# Designing a minibinder against Repressor protein CI

The target is Repressor protein CI: MSDNSELNKKIFAKNLNYYMTTNNKTQSDLVTDLNLTASTVSDWANGKKYPRVDKMQLLADYFGILKSDLTEEHETSKMTDDIELQEYLEELKNRSELRMLFSLTKGATKEDVEKAVRIIEALKKDE

The starting minibinder is: SGRREELKEEIREIAEVVKRLLRALGDEEAARMLERDKERWLRAVEDAEDEEEMEFNFEIFLDTARPRLKLAREKARQ

Predicted starting complex, target first:
């Protein structure tokens, strides 16, 4: 009995969403391009189901990757530029005043956005 | 539940900030895709059966936003 079944679904879902994002594909694109049902793609992307081997190969071929790229957990330590963005997104999650500022100013000035980008750059330099 | 509405509001607020950053970096296509991501993951949190599922869907939304910002920054540095 696999006690890792739910973990494998979560790993696959994270990888599937990563490759859809980096290839600019939506779930609807997969439905159309691979002749899949919307419920199948949604269940995969939400970690509710795990594809059979033939579907795993179909997805790997579609993205031009290996099946292991979909099934194995990716180490976040090899993505150093992701660490900076992870910290920025966690800061946004934890700092309601920053979210409020950007949300309430609606047409945030170019200067406000450049300031936010400079904050990200400063965090990157100070590692 | 109260957690469900919290996570949905967090998705909305984070998406707004990320879209502004993507547009400032010159990547309008990524901003449009992030808007689609937001709508998809709001629906996923709404339809989630328990808090563990809500949190997982929120985590995926964040994991989707991160590579869009990375790619947009790389393009802007070219």
């Amino acid at each position: 009995m696999s006690d890792n079944s739910e973990l494998n679904k979560k790993i696959f879902a994270k990888n599937l969403n990563y490759y859809m994002t980096t290839n600019n594909k939506t779930q609807s694109d997969l439905v159309t391009d691979l002749n899949l049902t919307a419920s199948t793609v949604s269940d995969w992307a939400n970690g509710k189901k795990y594809p059979r081997v033939d579907k795993m190969q179909l997805l790997a071929d579609y993205f031009g990757i290996l099946k292991s790229d979909l099934t194995e957990e990716h180490e976040t330590s090899k993505m150093t530029d992701d660490i900076e963005l992870q910290e920025y997104l966690e800061e946004l999650k934890n700092r309601s005043e920053l979210r409020m500022l950007f949300s309430l100013t609606k047409g945030a000035t170019k200067e406000d956005v450049e300031k936010a980008v400079r904050i990200i750059e400063a965090l990157k330099k100070d590692e | 539940s109260g957690r469900r509405e919290e996570l949905k509001e967090e998705i909305r607020e984070i998406a707004e900030v990320v879209k502004r950053l993507l547009r400032a970096l010159g990547d309008e296509e990524a901003a449009r895709m992030l808007e689609r991501d937001k709508e998809r993951w709001l629906r996923a949190v709404e339809d989630a059966e328990d808090e563990e599922e809500m949190e997982f869907n929120f985590e995926i939304f964040l994991d989707t936003a991160r590579p869009r910002l990375k790619l947009a920054r790389e393009k802007a540095r070219q």

None of these binders has been made or tested; their structures and binding effects are all predictions.

## Helix 3 and its flanks

The first mutant changes binder alanine 44 to serine and aspartate 63 to phenylalanine. If edited this way, the binder is predicted to bind more strongly than the starting design. On helix 3, Asp63 only grazes target Lys14, whereas Phe63 rests against target Lys14 and Tyr18, plausibly because a ring suits the lysine's carbon chain and the aromatic tyrosine. On helix 2, Ser44 adds a faint contact with target Asn46. Neither replacement can take sole credit, and both enter the baseline, the best design so far, on which the next mutant is built.

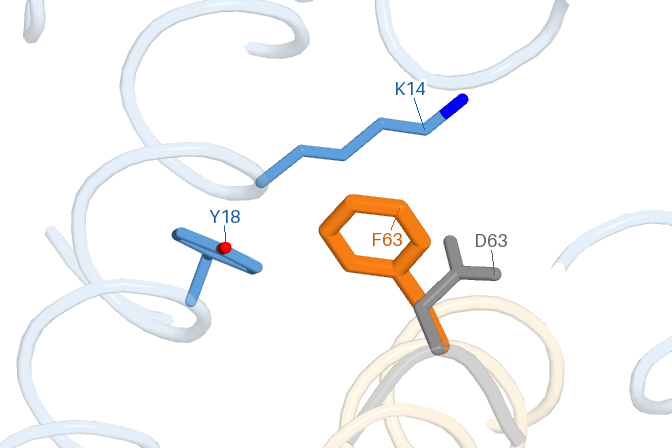
Binder aspartate 63 (gray) to phenylalanine (orange), with target Lys14 and Tyr18 (blue). Throughout, dashed lines are the polar contacts of just the one model drawn; the text counts only contacts that most of the models share.

With asparagine 57 to serine on helix 3, the binder is predicted to grip the target about the same. Both small polar side chains only brush target Asn46, so little seems to be at stake, although the binder shifts its position. The baseline keeps Asn57.

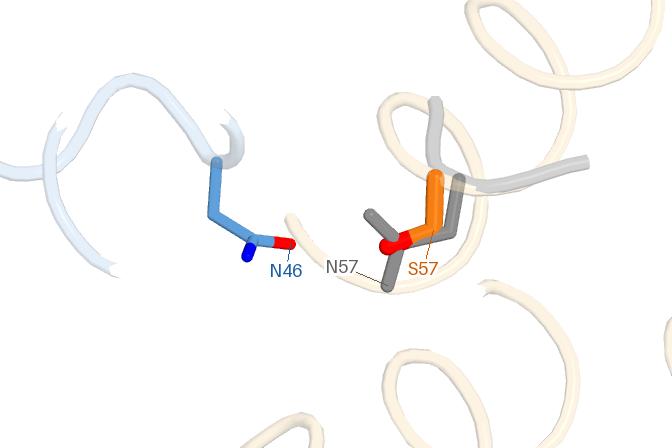
Binder asparagine 57 to serine, with target Asn46.

With arginine 36 to glutamine on helix 2 and arginine 73 to valine on helix 3, the modelled complex seems just as tightly bound. Binder position 36 skims target Thr26 either way, and position 73 has no lasting partner before or after. Binder Val17 loses contact with target Phe102 at no evident net cost. Neither replacement is kept.

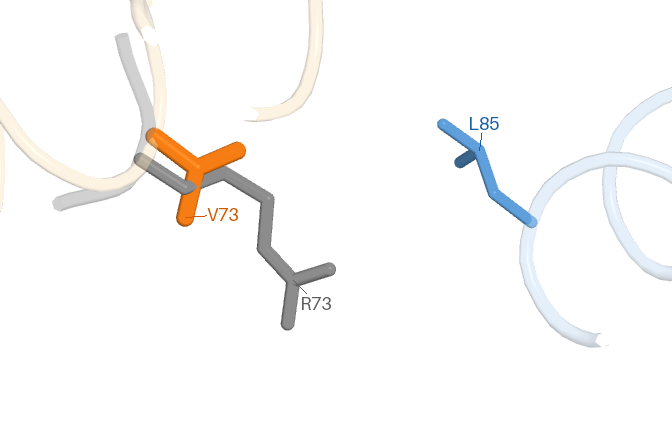
Binder arginine 73 to valine, with target Leu85.

The arginine 68 to glutamate mutant's predicted binding falls far below the baseline's. Binder Arg68, on helix 3, lies against target Thr21, but the mutant cannot be placed reliably on the target, so its contacts are unknown. Glutamate is shorter and oppositely charged, and either difference could be responsible. Arg68 stays.

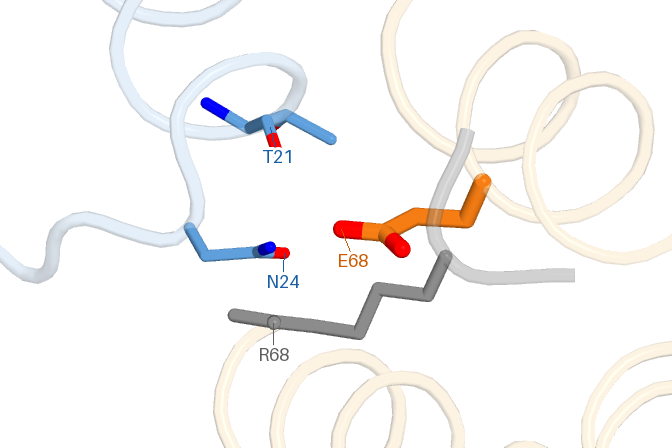
Binder arginine 68 to glutamate, with target Thr21 and Asn24.

## Around target Thr26 and Asn46

If the binder is edited by changing arginine 36 to lysine, it is expected to bind more strongly. Lysine keeps the positive charge and the marginal contact with target Thr26. On helix 1, binder Val17 gains contact with target Arg99, while binder Arg20 stops leaning on target Phe102. These contacts do not readily explain the gain, but Lys36 joins the baseline.

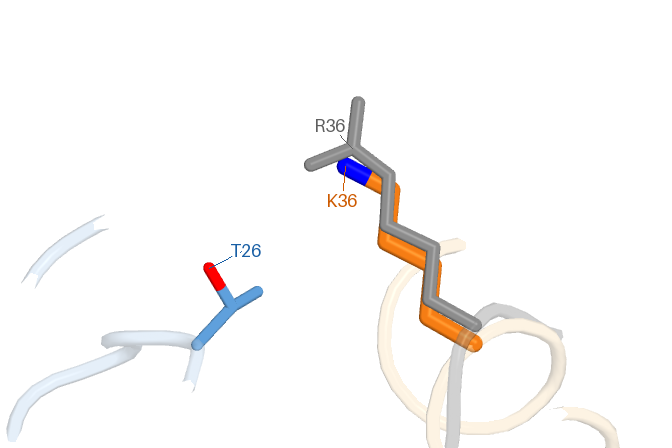
Binder arginine 36 to lysine, with target Thr26.

With serine 44 back to alanine, the binder is predicted to grip the target worse. The light contact with target Asn46 disappears and the binder moves. Its Val17 leaves target Leu92, and its Arg20 loses a hydrogen bond to the backbone of target Phe102. In this setting, the serine hydroxyl may help seat the binder as a whole. Ser44 stays.

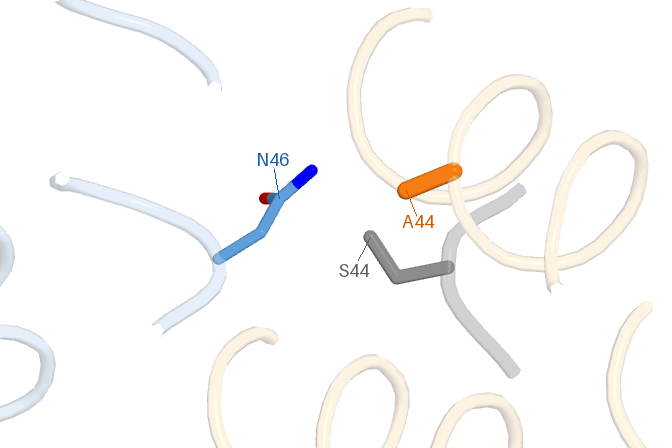
Binder serine 44 to alanine, with target Asn46.

With phenylalanine 56 to histidine on helix 3, the modelled complex seems far more loosely bound. Binder Phe56 nestles among target Lys10, Ala13, Lys14 and Asn46, while the mutant has no dependable bound arrangement. The alanine and the carbon chains of the lysines probably offer a nonpolar surface that a smaller, more polar ring covers poorly. The baseline keeps Phe56.

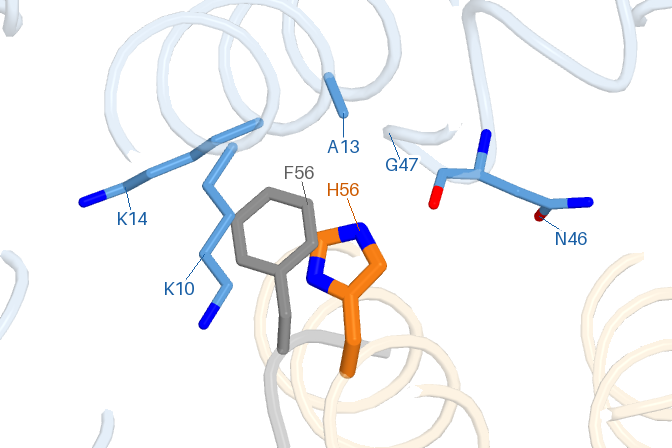
Binder phenylalanine 56 to histidine, with target Lys10, Ala13, Lys14, Asn46 and Gly47.

The mutant carrying lysine 36 to tyrosine and threonine 64 to aspartate underperforms the baseline in predicted binding. Binder Tyr36 meets target Thr26 more fully than lysine does. On helix 3, Thr64 sits against target Asn17 and Thr21; Asp64 keeps the former contact and hydrogen bonds to the latter residue. Contacts elsewhere are lost, including binder Trp41 with target Asn46 and binder Ile60 with target Lys14. Partly burying a charge may cost more than the hydrogen bond returns, though either replacement could be at fault. Both are dropped.

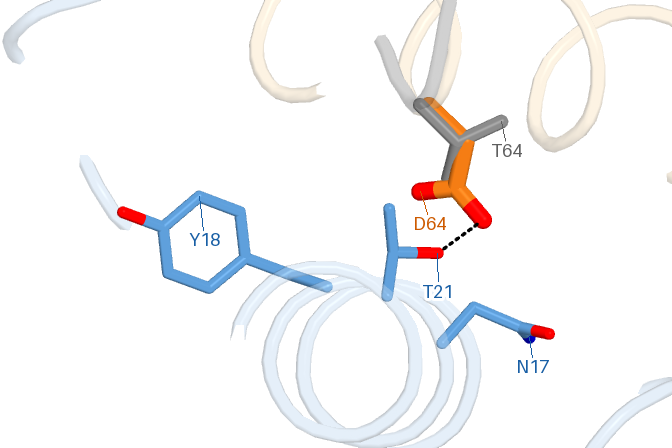
Binder threonine 64 to aspartate, with target Asn17, Tyr18 and Thr21.

If the binder is edited by changing leucine 25 to phenylalanine and phenylalanine 56 to tyrosine, it is predicted to bind far less strongly. On helix 1, Phe25 reaches target Glu114, where leucine has no steady partner. Binder Tyr56 touches target Lys10 and hydrogen bonds to its backbone, but gives up target Ala13, Lys14 and Asn46. As with histidine, added polarity may fit this site badly, although Phe25 could share the blame. Neither replacement is kept.

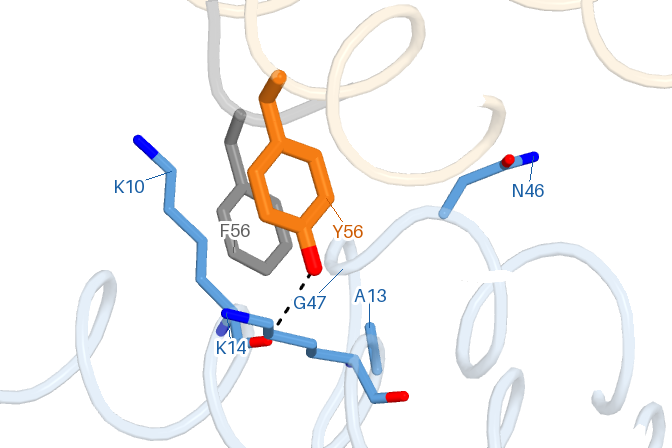
Binder phenylalanine 56 to tyrosine, with target Lys10, Ala13, Lys14, Asn46 and Gly47.

With arginine 40 to glutamine and tryptophan 41 to threonine on helix 2, the binder's predicted grip is about the same. Gln40 lies against target Gln27 as arginine does, while the small Thr41 loses the tryptophan's contacts with target Asn17 and Asn46. Binder Ile14 newly meets target Leu92, which may compensate. A large aromatic at an interface is therefore not necessarily an anchor. The baseline is unchanged.

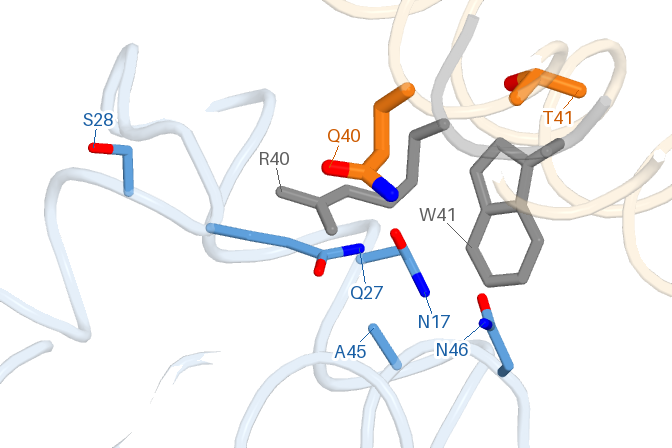
Binder arginine 40 to glutamine and tryptophan 41 to threonine, with target Asn17, Gln27, Ser28, Ala45 and Asn46.

## Helix 1 near target Lys93

With glutamate 10 to tryptophan on helix 1 and arginine 77 to lysine on helix 3, the modelled complex seems more loosely bound. Binder Glu10 only grazes target Lys93, whereas Trp10 settles against target Thr105 and Ala108 in a shifted arrangement. Binder Glu13 loses its salt bridge to target Arg99, and binder Val17 parts from target Leu92 and Arg99. Position 77 makes no lasting contact either way, so the bulky tryptophan is the likelier cause, perhaps by drawing helix 1 out of place. Both replacements are dropped.

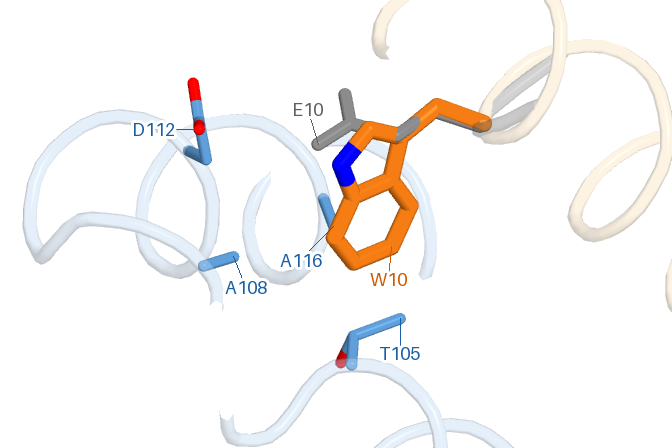
Binder glutamate 10 to tryptophan, with the old binder laid onto the new pose and target Thr105, Ala108, Asp112 and Ala116 shown.

## Helix 3 between target Thr21 and Leu85

The threonine 64 to isoleucine mutant outperforms the baseline in predicted binding. Both side chains lie against target Asn17 and Thr21, and binder Glu13 gains packing against target Arg99. Isoleucine keeps threonine's branched shape but trades the hydroxyl for more hydrocarbon. This spot seems to favor nonpolar contact despite its polar neighbors, a reading that also fits the mutant containing Asp64. Ile64 joins the baseline.

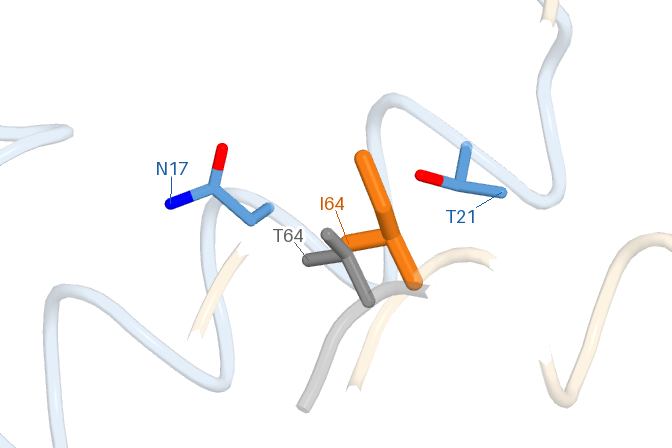
Binder threonine 64 to isoleucine, with target Asn17 and Thr21.

If the binder is edited by changing proline 67 to threonine and lysine 70 to arginine, it is expected to bind more strongly. Thr67 keeps proline's contacts with target Tyr18 and Thr21, while position 70 trades a light touch on target Leu85 for one on Tyr18. The binder resettles: its Arg66 gains target Leu85, while its Trp41 leaves target Asn17 and its Phe58 leaves target Lys93. Proline lacks the backbone hydrogen that a helix normally bonds through, so removing it may let helix 3 fit better, but the two effects are not separated. Both replacements enter the baseline.

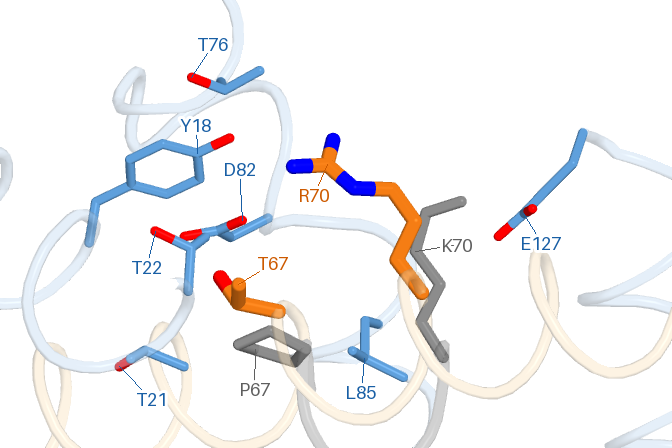
Binder proline 67 to threonine and lysine 70 to arginine, with target residues including Tyr18, Thr21, Thr22 and Leu85.

With serine 44 to alanine and arginine 66 to alanine, the binder is predicted to grip about the same. Its position shifts, and Ala66 loses arginine's salt bridge to target Asp82 but still rests on target Leu85. Binder Ala44 now brushes target Asn46 just as serine does, so the earlier cost of that replacement may depend on the surrounding design. Neither alanine is kept.

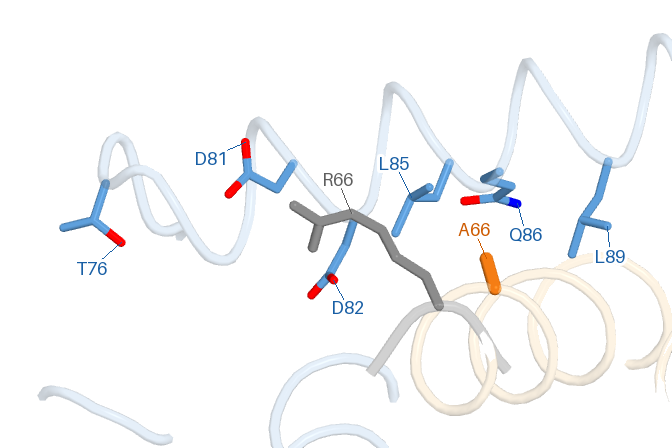
Binder arginine 66 to alanine, with target residues including Asp82, Leu85 and Leu89.

## Around target Tyr88 and Asp82

With valine 17 to isoleucine and leucine 21 to arginine on helix 1, the modelled complex seems far more loosely bound. In the baseline, binder Val17 sits against target Leu92 and binder Leu21 lightly touches target Tyr88. The mutant cannot be positioned with confidence. A new charge beside these largely nonpolar residues is the more drastic change, but this pair alone cannot assign blame. Both replacements are dropped.

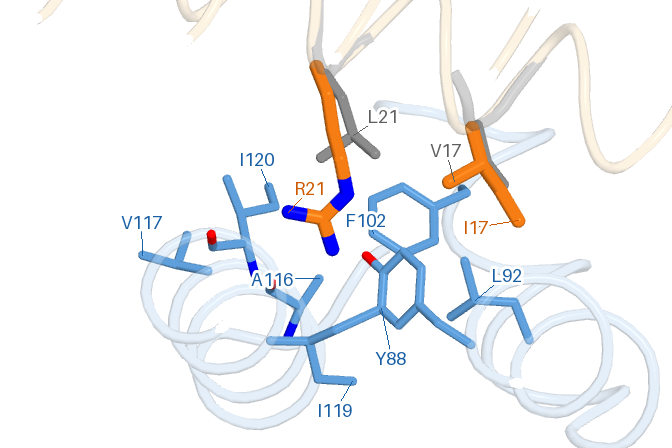
Binder valine 17 to isoleucine and leucine 21 to arginine, laid onto the earlier design's pose, with target residues including Tyr88, Leu92 and Phe102.

The mutant with only leucine 21 to arginine falls far short of the baseline in predicted binding. Again no reliable bound arrangement emerges, so arginine alone is enough to do the damage. Leucine's slight contact with target Tyr88 hardly explains so large a loss. A long, charged side chain may be unwelcome on this surface, or may disturb the packing of the binder's own helices. Leu21 stays.

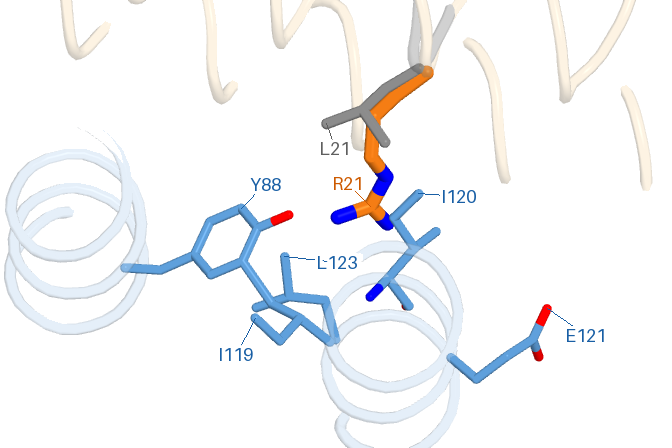
Binder leucine 21 to arginine, laid onto the earlier design's pose, with target residues including Tyr88, Ile119, Ile120 and Leu123.

If the binder is edited only by changing arginine 66 to alanine, it is predicted to bind about as strongly. The binder shifts, the salt bridge to target Asp82 goes, and Ala66 scarcely reaches target Leu85. Salt bridges often add little because their charges are also well served by water, which may be the case here. The baseline keeps Arg66.

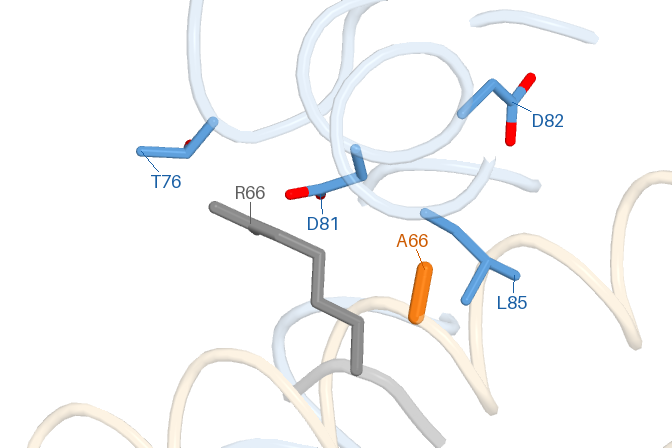
Binder arginine 66 to alanine, with target Thr76, Asp81, Asp82 and Leu85.

## The contacts at target Asn24 and Leu92

With glutamate 29 to glutamine on helix 2, the binder's predicted grip is about the same. Glu29 hydrogen bonds to target Asn24, whereas the neutral Gln29 only skims it from a shifted position. That bond appears dispensable, and the baseline is unchanged.

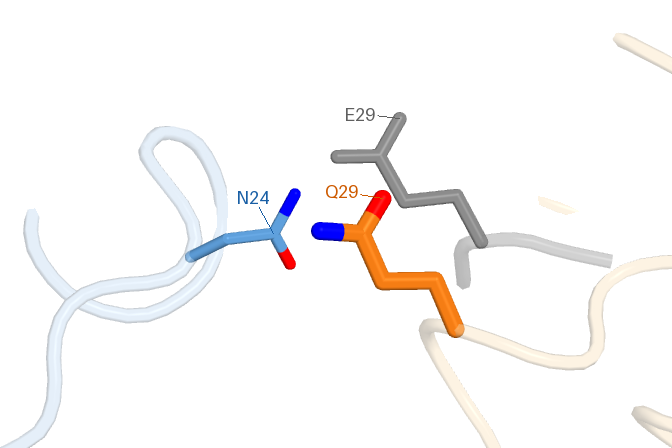
Binder glutamate 29 to glutamine, with target Asn24.

With valine 17 to isoleucine alone, the modelled complex seems just as tightly bound. The binder moves, and the slightly larger side chain exchanges target Leu92 for target Leu98 and Phe102. One nonpolar contact apparently substitutes for another, which supports Arg21 as the cause of the earlier pair's loss. Val17 stays.

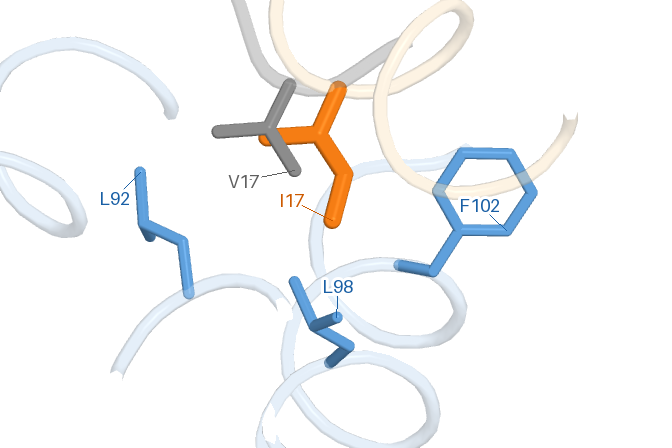
Binder valine 17 to isoleucine, with target Leu92, Leu98 and Phe102.

## The interface as a whole

The best design overall is: SGRREELKEEIREIAEVVKRLLRALGDEEAARMLEKDKERWLRSVEDAEDEEEMEFNFEIFLFIARTRLRLAREKARQ

It carries arginine 36 to lysine, alanine 44 to serine, aspartate 63 to phenylalanine, threonine 64 to isoleucine, proline 67 to threonine and lysine 70 to arginine. It is predicted to bind far more strongly than the starting design, and its interface is modelled with confidence.

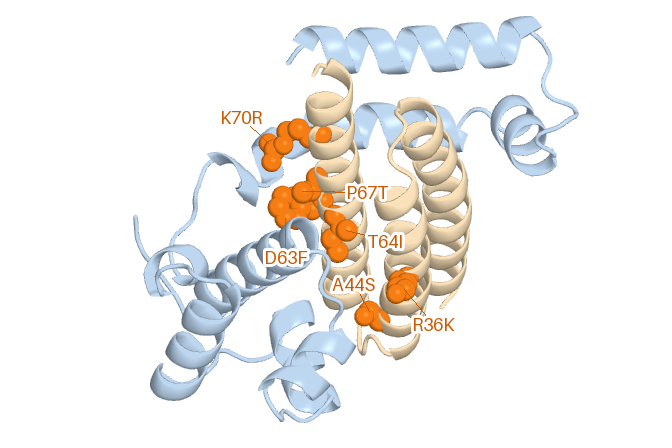
The final complex, with the target in pale blue, the binder in pale orange and the side chains that differ from the start as orange spheres.

The predictions favor a binder whose helix 3 presents a largely nonpolar face to the target stretch from Lys10 to Thr22. Binder position 56 is best served by phenylalanine, and both mutants with a more polar ring there fare much worse. Isoleucine is favored over threonine at 64, and arginine strongly over glutamate at 68. Binder Phe63 and Thr67 cover target Tyr18 and belong to improved designs, though neither is tested alone.

On helix 1, the predictions favor keeping leucine at 21 and accept valine or isoleucine at 17. On helix 2, they favor lysine at 36, for unclear reasons, and serine at 44 in at least one setting. Binder positions 29, 40, 41, 57, 66 and 73 tolerate the replacements tried.

The clearest things to avoid in the binder are arginine at 21, histidine at 56 and glutamate at 68. Tyrosine at 56, aspartate at 64 and tryptophan at 10 are also suspect, on the evidence of paired replacements. In each of those pairs a new local contact comes with losses elsewhere, so the predictions favor side chains that fit their own patch while leaving the rest of the binder well seated.